Redesigning a minibinder for HypA

The target is the hydrogenase maturation nickel metallochaperone HypA from an unclassified Nostoc.

Target sequence: MRLVQMRVGEASDVVPDSLEVAFDVAKKGTIAEDAKLQVENVPVVCYCSNCNIEFHPISELNECPECQQAYCEVRQGNEFELAFLEVS

Starting binder, the first reference: MKEELEEALEILKAIGKVFPRMFEVKYDALLSAAEKRAKGDDEKLRKEAKKLYKIFAKGFRRAQENWGRQIEELEEEIEELEQ

The two are predicted to dock like this:
């Protein structure tokens, strides 16, 4: 294994450094010891049905910047997924 | 090639153990935000916390299910190589 690419959403509370530490620990002493981890941070995108707009929220309440409606739908930013795996 | 995929599978499983901690930390933050919005009203606090929990838990569950599916797909690929 040479490369792991992941997509990790900013709405998760995963600190990228913590993920890299877990990766380094898990690969130590294996045939994948020289493997690299690449983490793409995926920004939070919300949708307001009242205004029919997408926006980047500035708080955990996901308030629409136009009408201040709270708890708008999260359309992007919860990812924790393997995007690409290169084994040789 | 199978050996490399098996090592990849174990490394990916180890990374996935981050999920339970992610949920705990995020829920604490959501509860704190709900407390501010409730202004000391216990019933309002419960209502606000329930709304924030639904938003976060839905996304977290979807991500957790997707990661599990990707792990299963890799396990299936490894099993096919055992032929």
């Amino acid at each position: 294994m040479r490369l792991v690419q992941m997509r990790v959403g900013e709405a998760s509370d995963v600190v990228p450094d913590s993920l890299e530490v877990a990766f380094d620990v898990a690969k130590k002493g294996t045939i994948a010891e020289d493997a690299k981890l690449q983490v793409e941070n995926v920004p939070v995108v919300c949708y307001c049905s009242n205004c029919n707009i997408e926006f980047h929220p500035i708080s955990e309440l996901n308030e629409c910047p136009e009408c201040q409606q709270a708890y708008c739908e999260v359309r992007q930013g919860n990812e924790f997924e393997l995007a690409f795996l290169e084994v040789s | 090639m199978k050996e490399e995929l098996e090592e990849a599978l174990e490394i990916l499983k180890a990374i996935g153990k981050v999920f339970p901690r992610m949920f705990e930390v995020k829920y604490d933050a959501l509860l704190s935000a709900a407390e501010k919005r409730a202004k000391g009203d216990d019933e309002k606090l419960r209502k606000e916390a329930k709304k924030l929990y639904k938003i976060f838990a839905k996304g977290f569950r979807r991500a957790q299910e997707n990661w599990g599916r990707q792990i299963e797909e890799l396990e299936e690929e490894i099993e096919e190589l055992e032929q």

Every structure and binding outcome described here is a computed prediction, not a measurement.

Problem 1. Binder A8 rests against target M1 and L85, F19 against target F80, and K26 against target D13. What does A8W+F19I+K26Y do?

Solution. The modelled interface deteriorates sharply, and the swaps are dropped. No reliable pose emerges. Tryptophan may be too large for the alanine's space, but any of the swaps could be responsible.

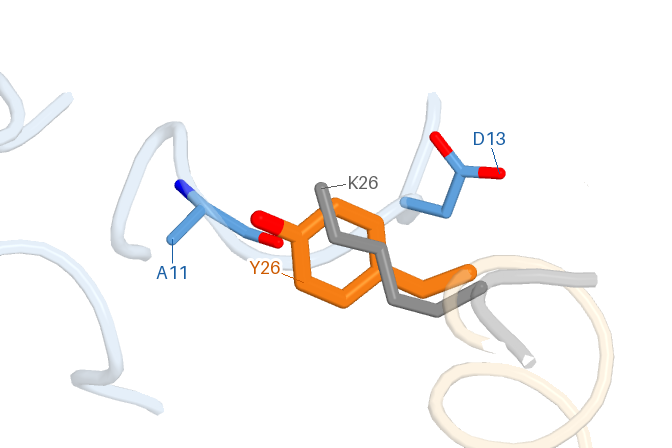
K26Y laid onto the reference pose, with the old side chain gray, the new one orange, and target A11 and D13 blue. The close-ups each come from a single predicted structure, whose polar contacts are dashed; the description keeps to bonds found in a majority of the models.

Problem 2. Binder E3, in the first helix, touches target I31, while K51, in the second, touches target Y71. How does E3A+K51R fare?

Solution. Predicted binding is about the same, so the reference stays. A3 only grazes target I31, suggesting that this contact matters little, and arginine lies against target Y71 as lysine does.

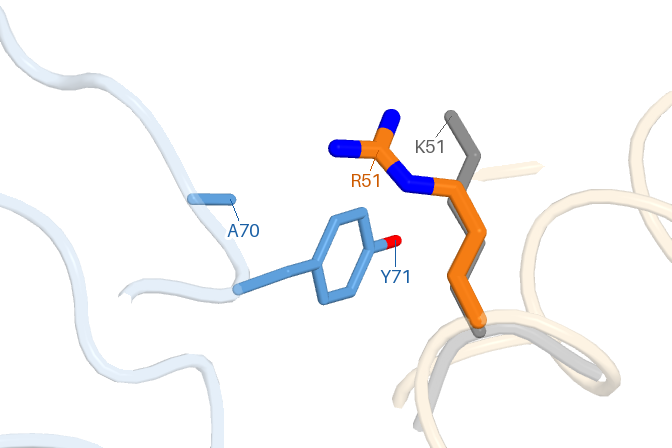
K51R beside target A70 and Y71.

Problem 3. Binder K26 meets target D13, and L52 meets target Y71. What follows from K26R+L52Q?

Solution. The modelled interface holds level, and neither swap is kept. R26 forms salt bridges with target D13 and E60, and Q52 still touches target Y71. The charge pairs may only repay the cost of shedding water.

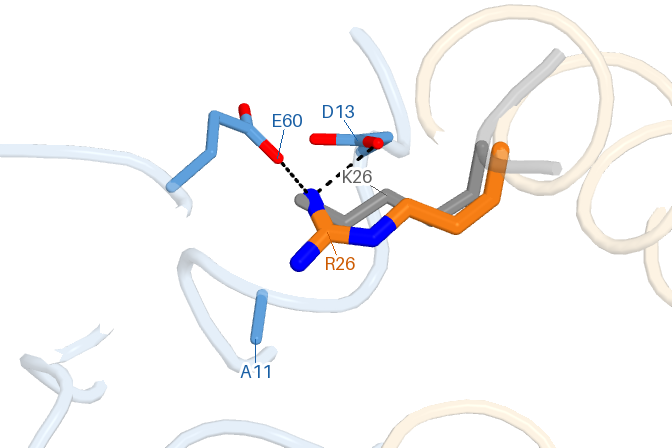
K26R with target A11, D13 and E60.

Problem 4. Binder F19 contacts target F80, while R37 touches target L61 and pairs with its E63. Does F19Y+R37E change anything?

Solution. Predicted affinity hardly moves, and the reference stands. Y19 adds target S12 and V14 to its contacts, while E37 loses the salt bridge and most of its contact with target L61. A gain and a loss may cancel.

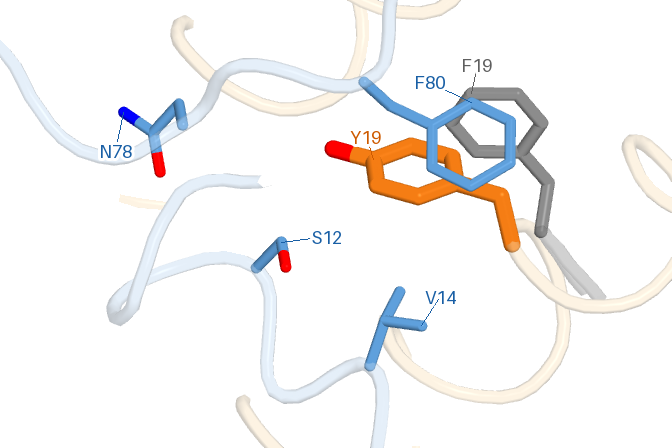
F19Y among target S12, V14, N78 and F80.

Problem 5. The binder's M1 grazes target V87 and S88, and G59, in its second helix, grazes target N78. What happens with M1S+G59R?

Solution. This variant is predicted to bind far more weakly and is discarded. Its placement is too uncertain for contacts to explain why, though arginine needs much more room than glycine.

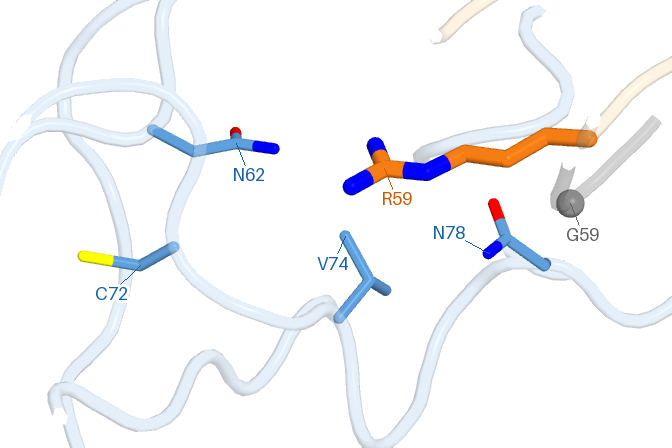
G59R with target N62, C72, V74 and N78.

Problem 6. Binder I55 leans on target Y71, a helical turn from G59, which skims target N78. How does I55A+G59R compare?

Solution. The modelled interface deteriorates, leaving the reference in place. R59 reaches target V74 and N78, but A55 has no lasting contact, and binder N66 loses its hydrogen bond to target E81. Both lost hydrophobic contact and added bulk could contribute.

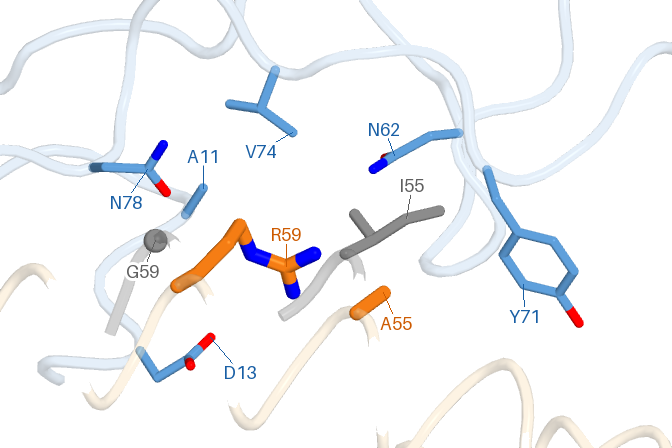
G59R and I55A with target A11, D13, N62, Y71, V74 and N78.

Problem 7. Binder F19 touches target F80, E48 hydrogen-bonds to target Y71, and W67 covers target M6, F80, E81 and L82. What does F19H+E48H+W67F bring?

Solution. The variant is predicted to bind more tightly and becomes the reference. Both histidines keep their predecessors' contacts, F67 confines itself to target M6 and F80, and binder V18 gains target L19. The smaller ring at 67 may let the helices settle better, although no swap is tested alone.

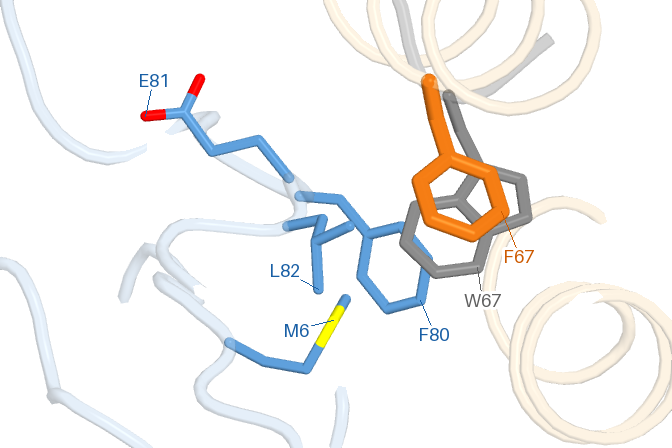
W67F against target M6, F80, E81 and L82.

Problem 8. Binder M22 lies on target D13 and V14, and G59 brushes target N78. What is the effect of M22Q+G59R?

Solution. Predicted binding weakens, so the pair is set aside. Q22 adds target V15, while R59 bonds to the backbone of target A11 and forms a salt bridge with its D13. Binder V18 loses target V14, but the contacts are mostly gains and do not explain the decline.

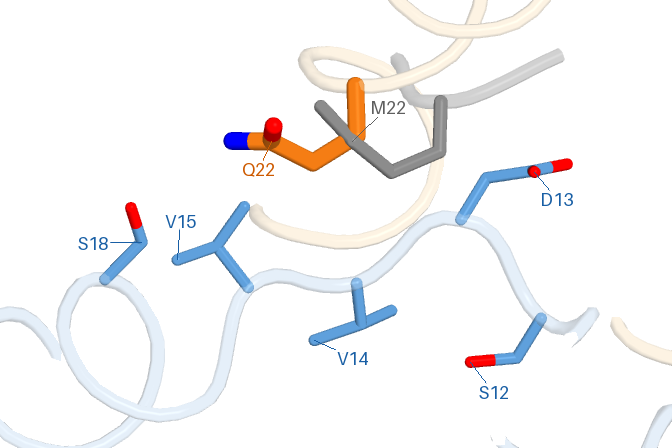
M22Q near target S12, D13, V14, V15 and S18.

Problem 9. Neither F56 nor N66, in the binder's second helix, now touches the target consistently. How does F56R+N66K turn out?

Solution. The modelled interface improves, and both swaps enter the reference. R56 forms salt bridges with target D13 and E60 and a hydrogen bond to the backbone of its A11. K66 pairs with target E81. Placing positive charges beside these acidic residues probably accounts for the gain.

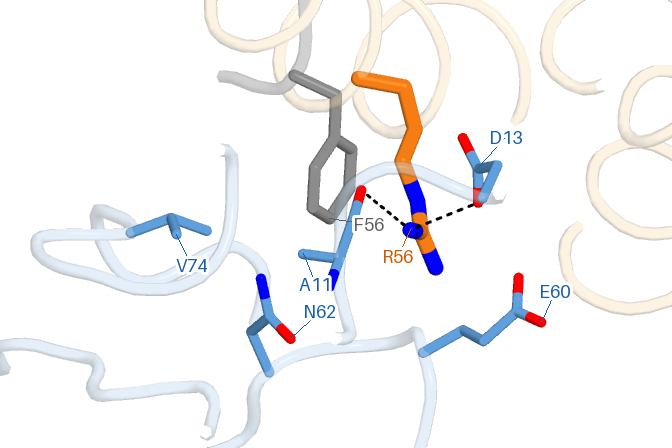
F56R with target A11, D13, E60, N62 and V74.

Problem 10. Binder A33, in the first helix, has no stable partner, and G59 just reaches target N78. What comes of A33V+G59R?

Solution. The variant is expected to bind more weakly and is not kept. V33 meets target L61 and R59 meets target N78, but binder R56 loses its bond to target A11. The second arginine may disturb the first.

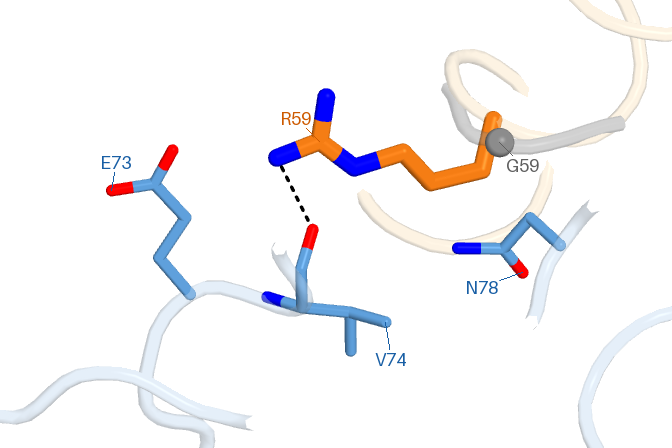
G59R beside target E73, V74 and N78.

Problem 11. Binder L12 sits on target L82, and A63 lightly touches target N78, E79 and F80. What does L12I+A63K do?

Solution. The modelled interface deteriorates greatly, and the reference stays. I12 adds target V4 and L85, and K63 presses on target N78 and E79. However, binder F67 loses target M6 and E81, and M22 loses target V14. Isoleucine's branching or lysine's length may unseat the helices.

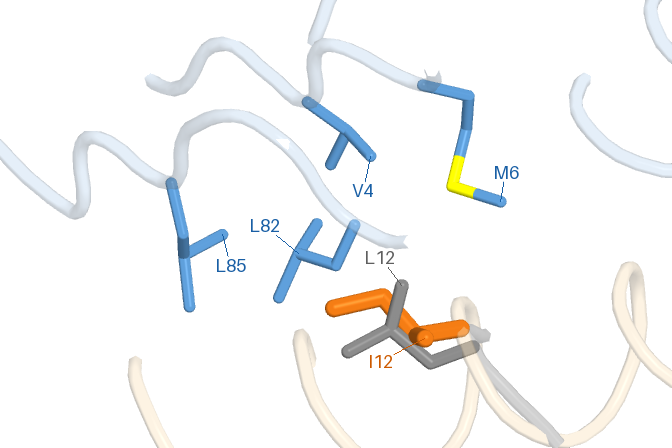
L12I among target V4, M6, L82 and L85.

Problem 12. In the binder's first helix, L5 contacts target V87, while G16 and F23 skim target F80 and D13 respectively. How does L5M+G16Y+F23A fare?

Solution. Weaker binding is predicted, and all three are dropped. M5 keeps target V87, Y16 gains nothing, and A23 has no steady partner. Binder I15 trades target A22 and F23 for F80, suggesting an unfavorable shift away from the target's helix.

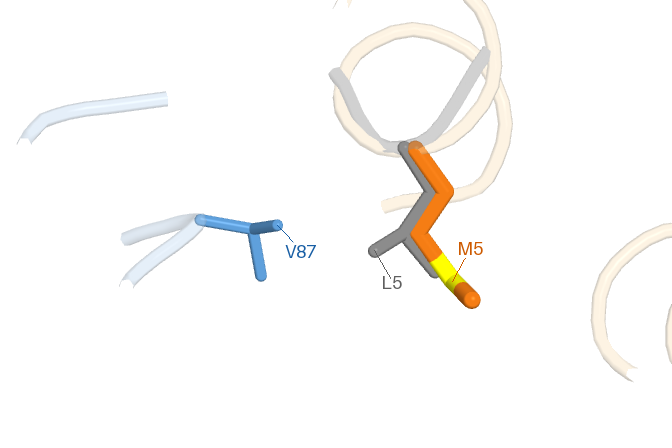
L5M beside target V87.

Problem 13. Binder L30 grazes target E60, and R56 bonds with target A11, D13 and E60. What follows from L30M+R56L?

Solution. The variant is predicted to bind much more weakly, so the reference holds. Neither new residue keeps steady contact. Leucine cannot supply arginine's charge or hydrogen bonds, which is probably the main loss.

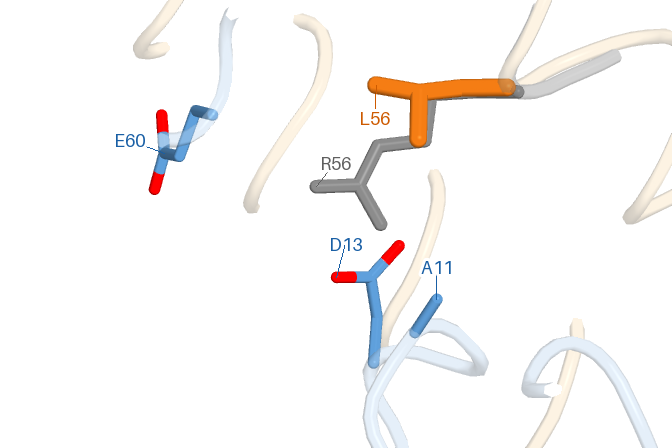
R56L with target A11, D13 and E60.

Problem 14. Binder E7 rests on target T30 and I31, and K66 pairs with target E81. What happens with E7N+K66Y?

Solution. The modelled interface is about as good as before, and the reference is retained. N7 hydrogen-bonds to target T30, while Y66 touches target E81 without a salt bridge. Either that bridge is dispensable or the new bond compensates.

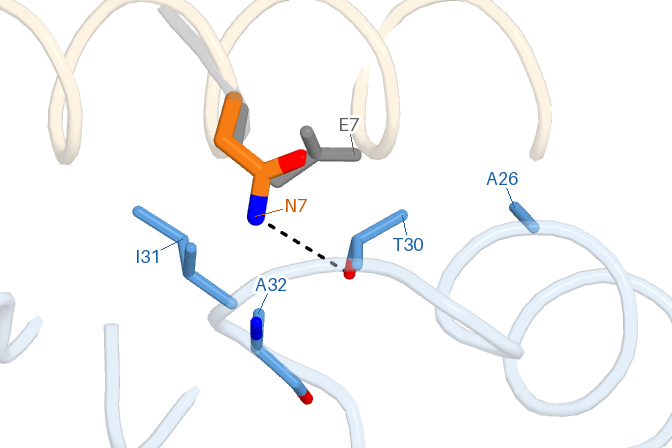
E7N near target A26, T30, I31 and A32.

Problem 15. Binder G16 brushes target F80, and K51 lies along target Y71. How does G16A+K51A compare?

Solution. The modelled interface deteriorates, and neither swap stays. Both alanines keep those contacts, yet binder H19 loses target V14 and R56 loses its bridge to target E60. The harm may be indirect, through a small change in seating.

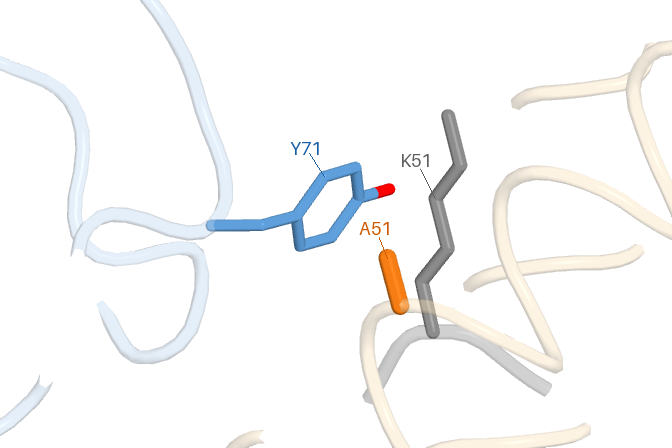
K51A beside target Y71.

Problem 16. Binder M22 touches target V14 and V15, while A49, in the second helix, has no steady contact. What does M22Q+A49K bring?

Solution. Tighter binding is predicted, making this the reference. Q22 keeps both contacts and hydrogen-bonds to target S18 and the backbone of target V15, although binder R37 loses target L61 and E63. K49 finds no partner, so the glutamine's amide is the likelier contributor. The earlier decline with M22Q may therefore reflect G59R.

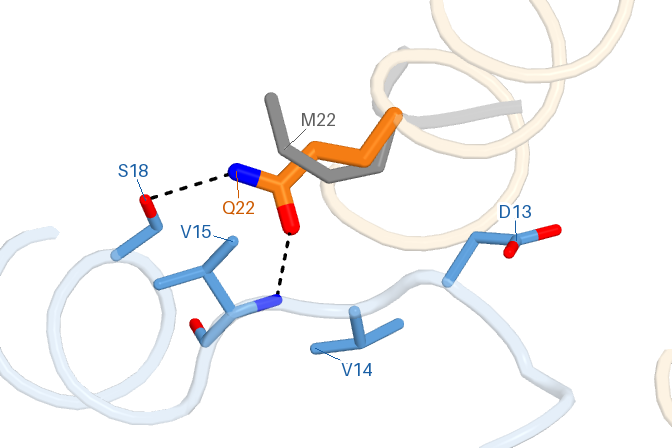
M22Q with target D13, V14, V15 and S18.

Problem 17. Binder I15 nestles among target M6, L19, A22 and F23, and G59 skims target N78. What is the effect of I15F+G59R?

Solution. The modelled interface deteriorates severely, and the swaps are discarded. F15 also reaches target L37 and F80, and R59 lies on target N78, but binder I11 loses target A26 and K27. The ring may wedge the helices apart, though the arginine could share the blame.

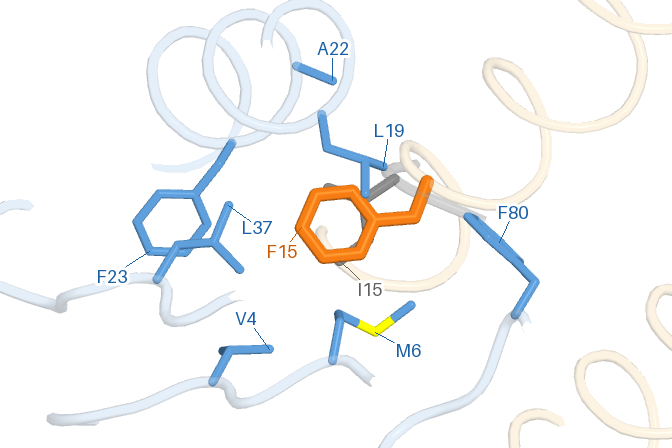
I15F among target V4, M6, L19, A22, F23, L37 and F80.

The best design is variant 16, which carries F19H+M22Q+E48H+A49K+F56R+N66K+W67F and is predicted to bind far more tightly than the start, with a confidently modelled interface.

Final sequence: MKEELEEALEILKAIGKVHPRQFEVKYDALLSAAEKRAKGDDEKLRKHKKKLYKIRAKGFRRAQEKFGRQIEELEEEIEELEQ

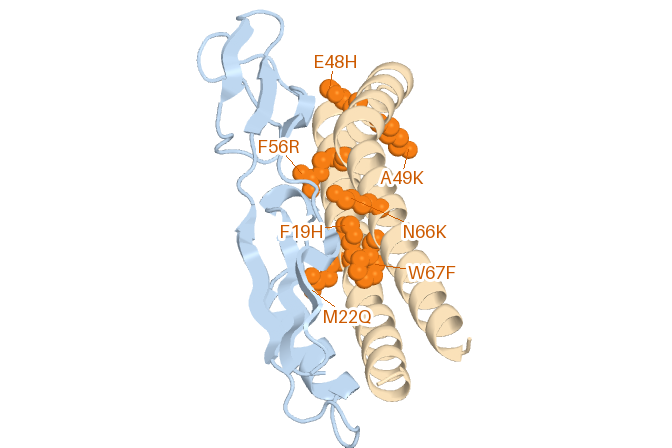
The final complex, with the target pale blue, the binder pale orange and the changed side chains as orange spheres.

The predictions favor a hydrophobic binder face in which L5, A8, I11, L12, I15, V18 and F67 cover the target's strands and helix, including its M6, L19, F23, F80 and L82. Around it they favor polar partners: above all a positive R56 near target D13 and E60, and an amide at 22 for target V15 and S18. Binder H48, K51, L52 and I55 gather around target Y71, and Q70 bonds to the backbone of target L82. Binder position 19 appears to accept several aromatic rings, and 66 either lysine or tyrosine.

The models disfavor a nonpolar residue at binder position 56, and every variant with arginine at 59. Added bulk at 8, 15, 16 or 63 also accompanies weaker predicted binding, though always alongside other swaps. Extra contacts at one position are a poor guide when established ones are lost elsewhere.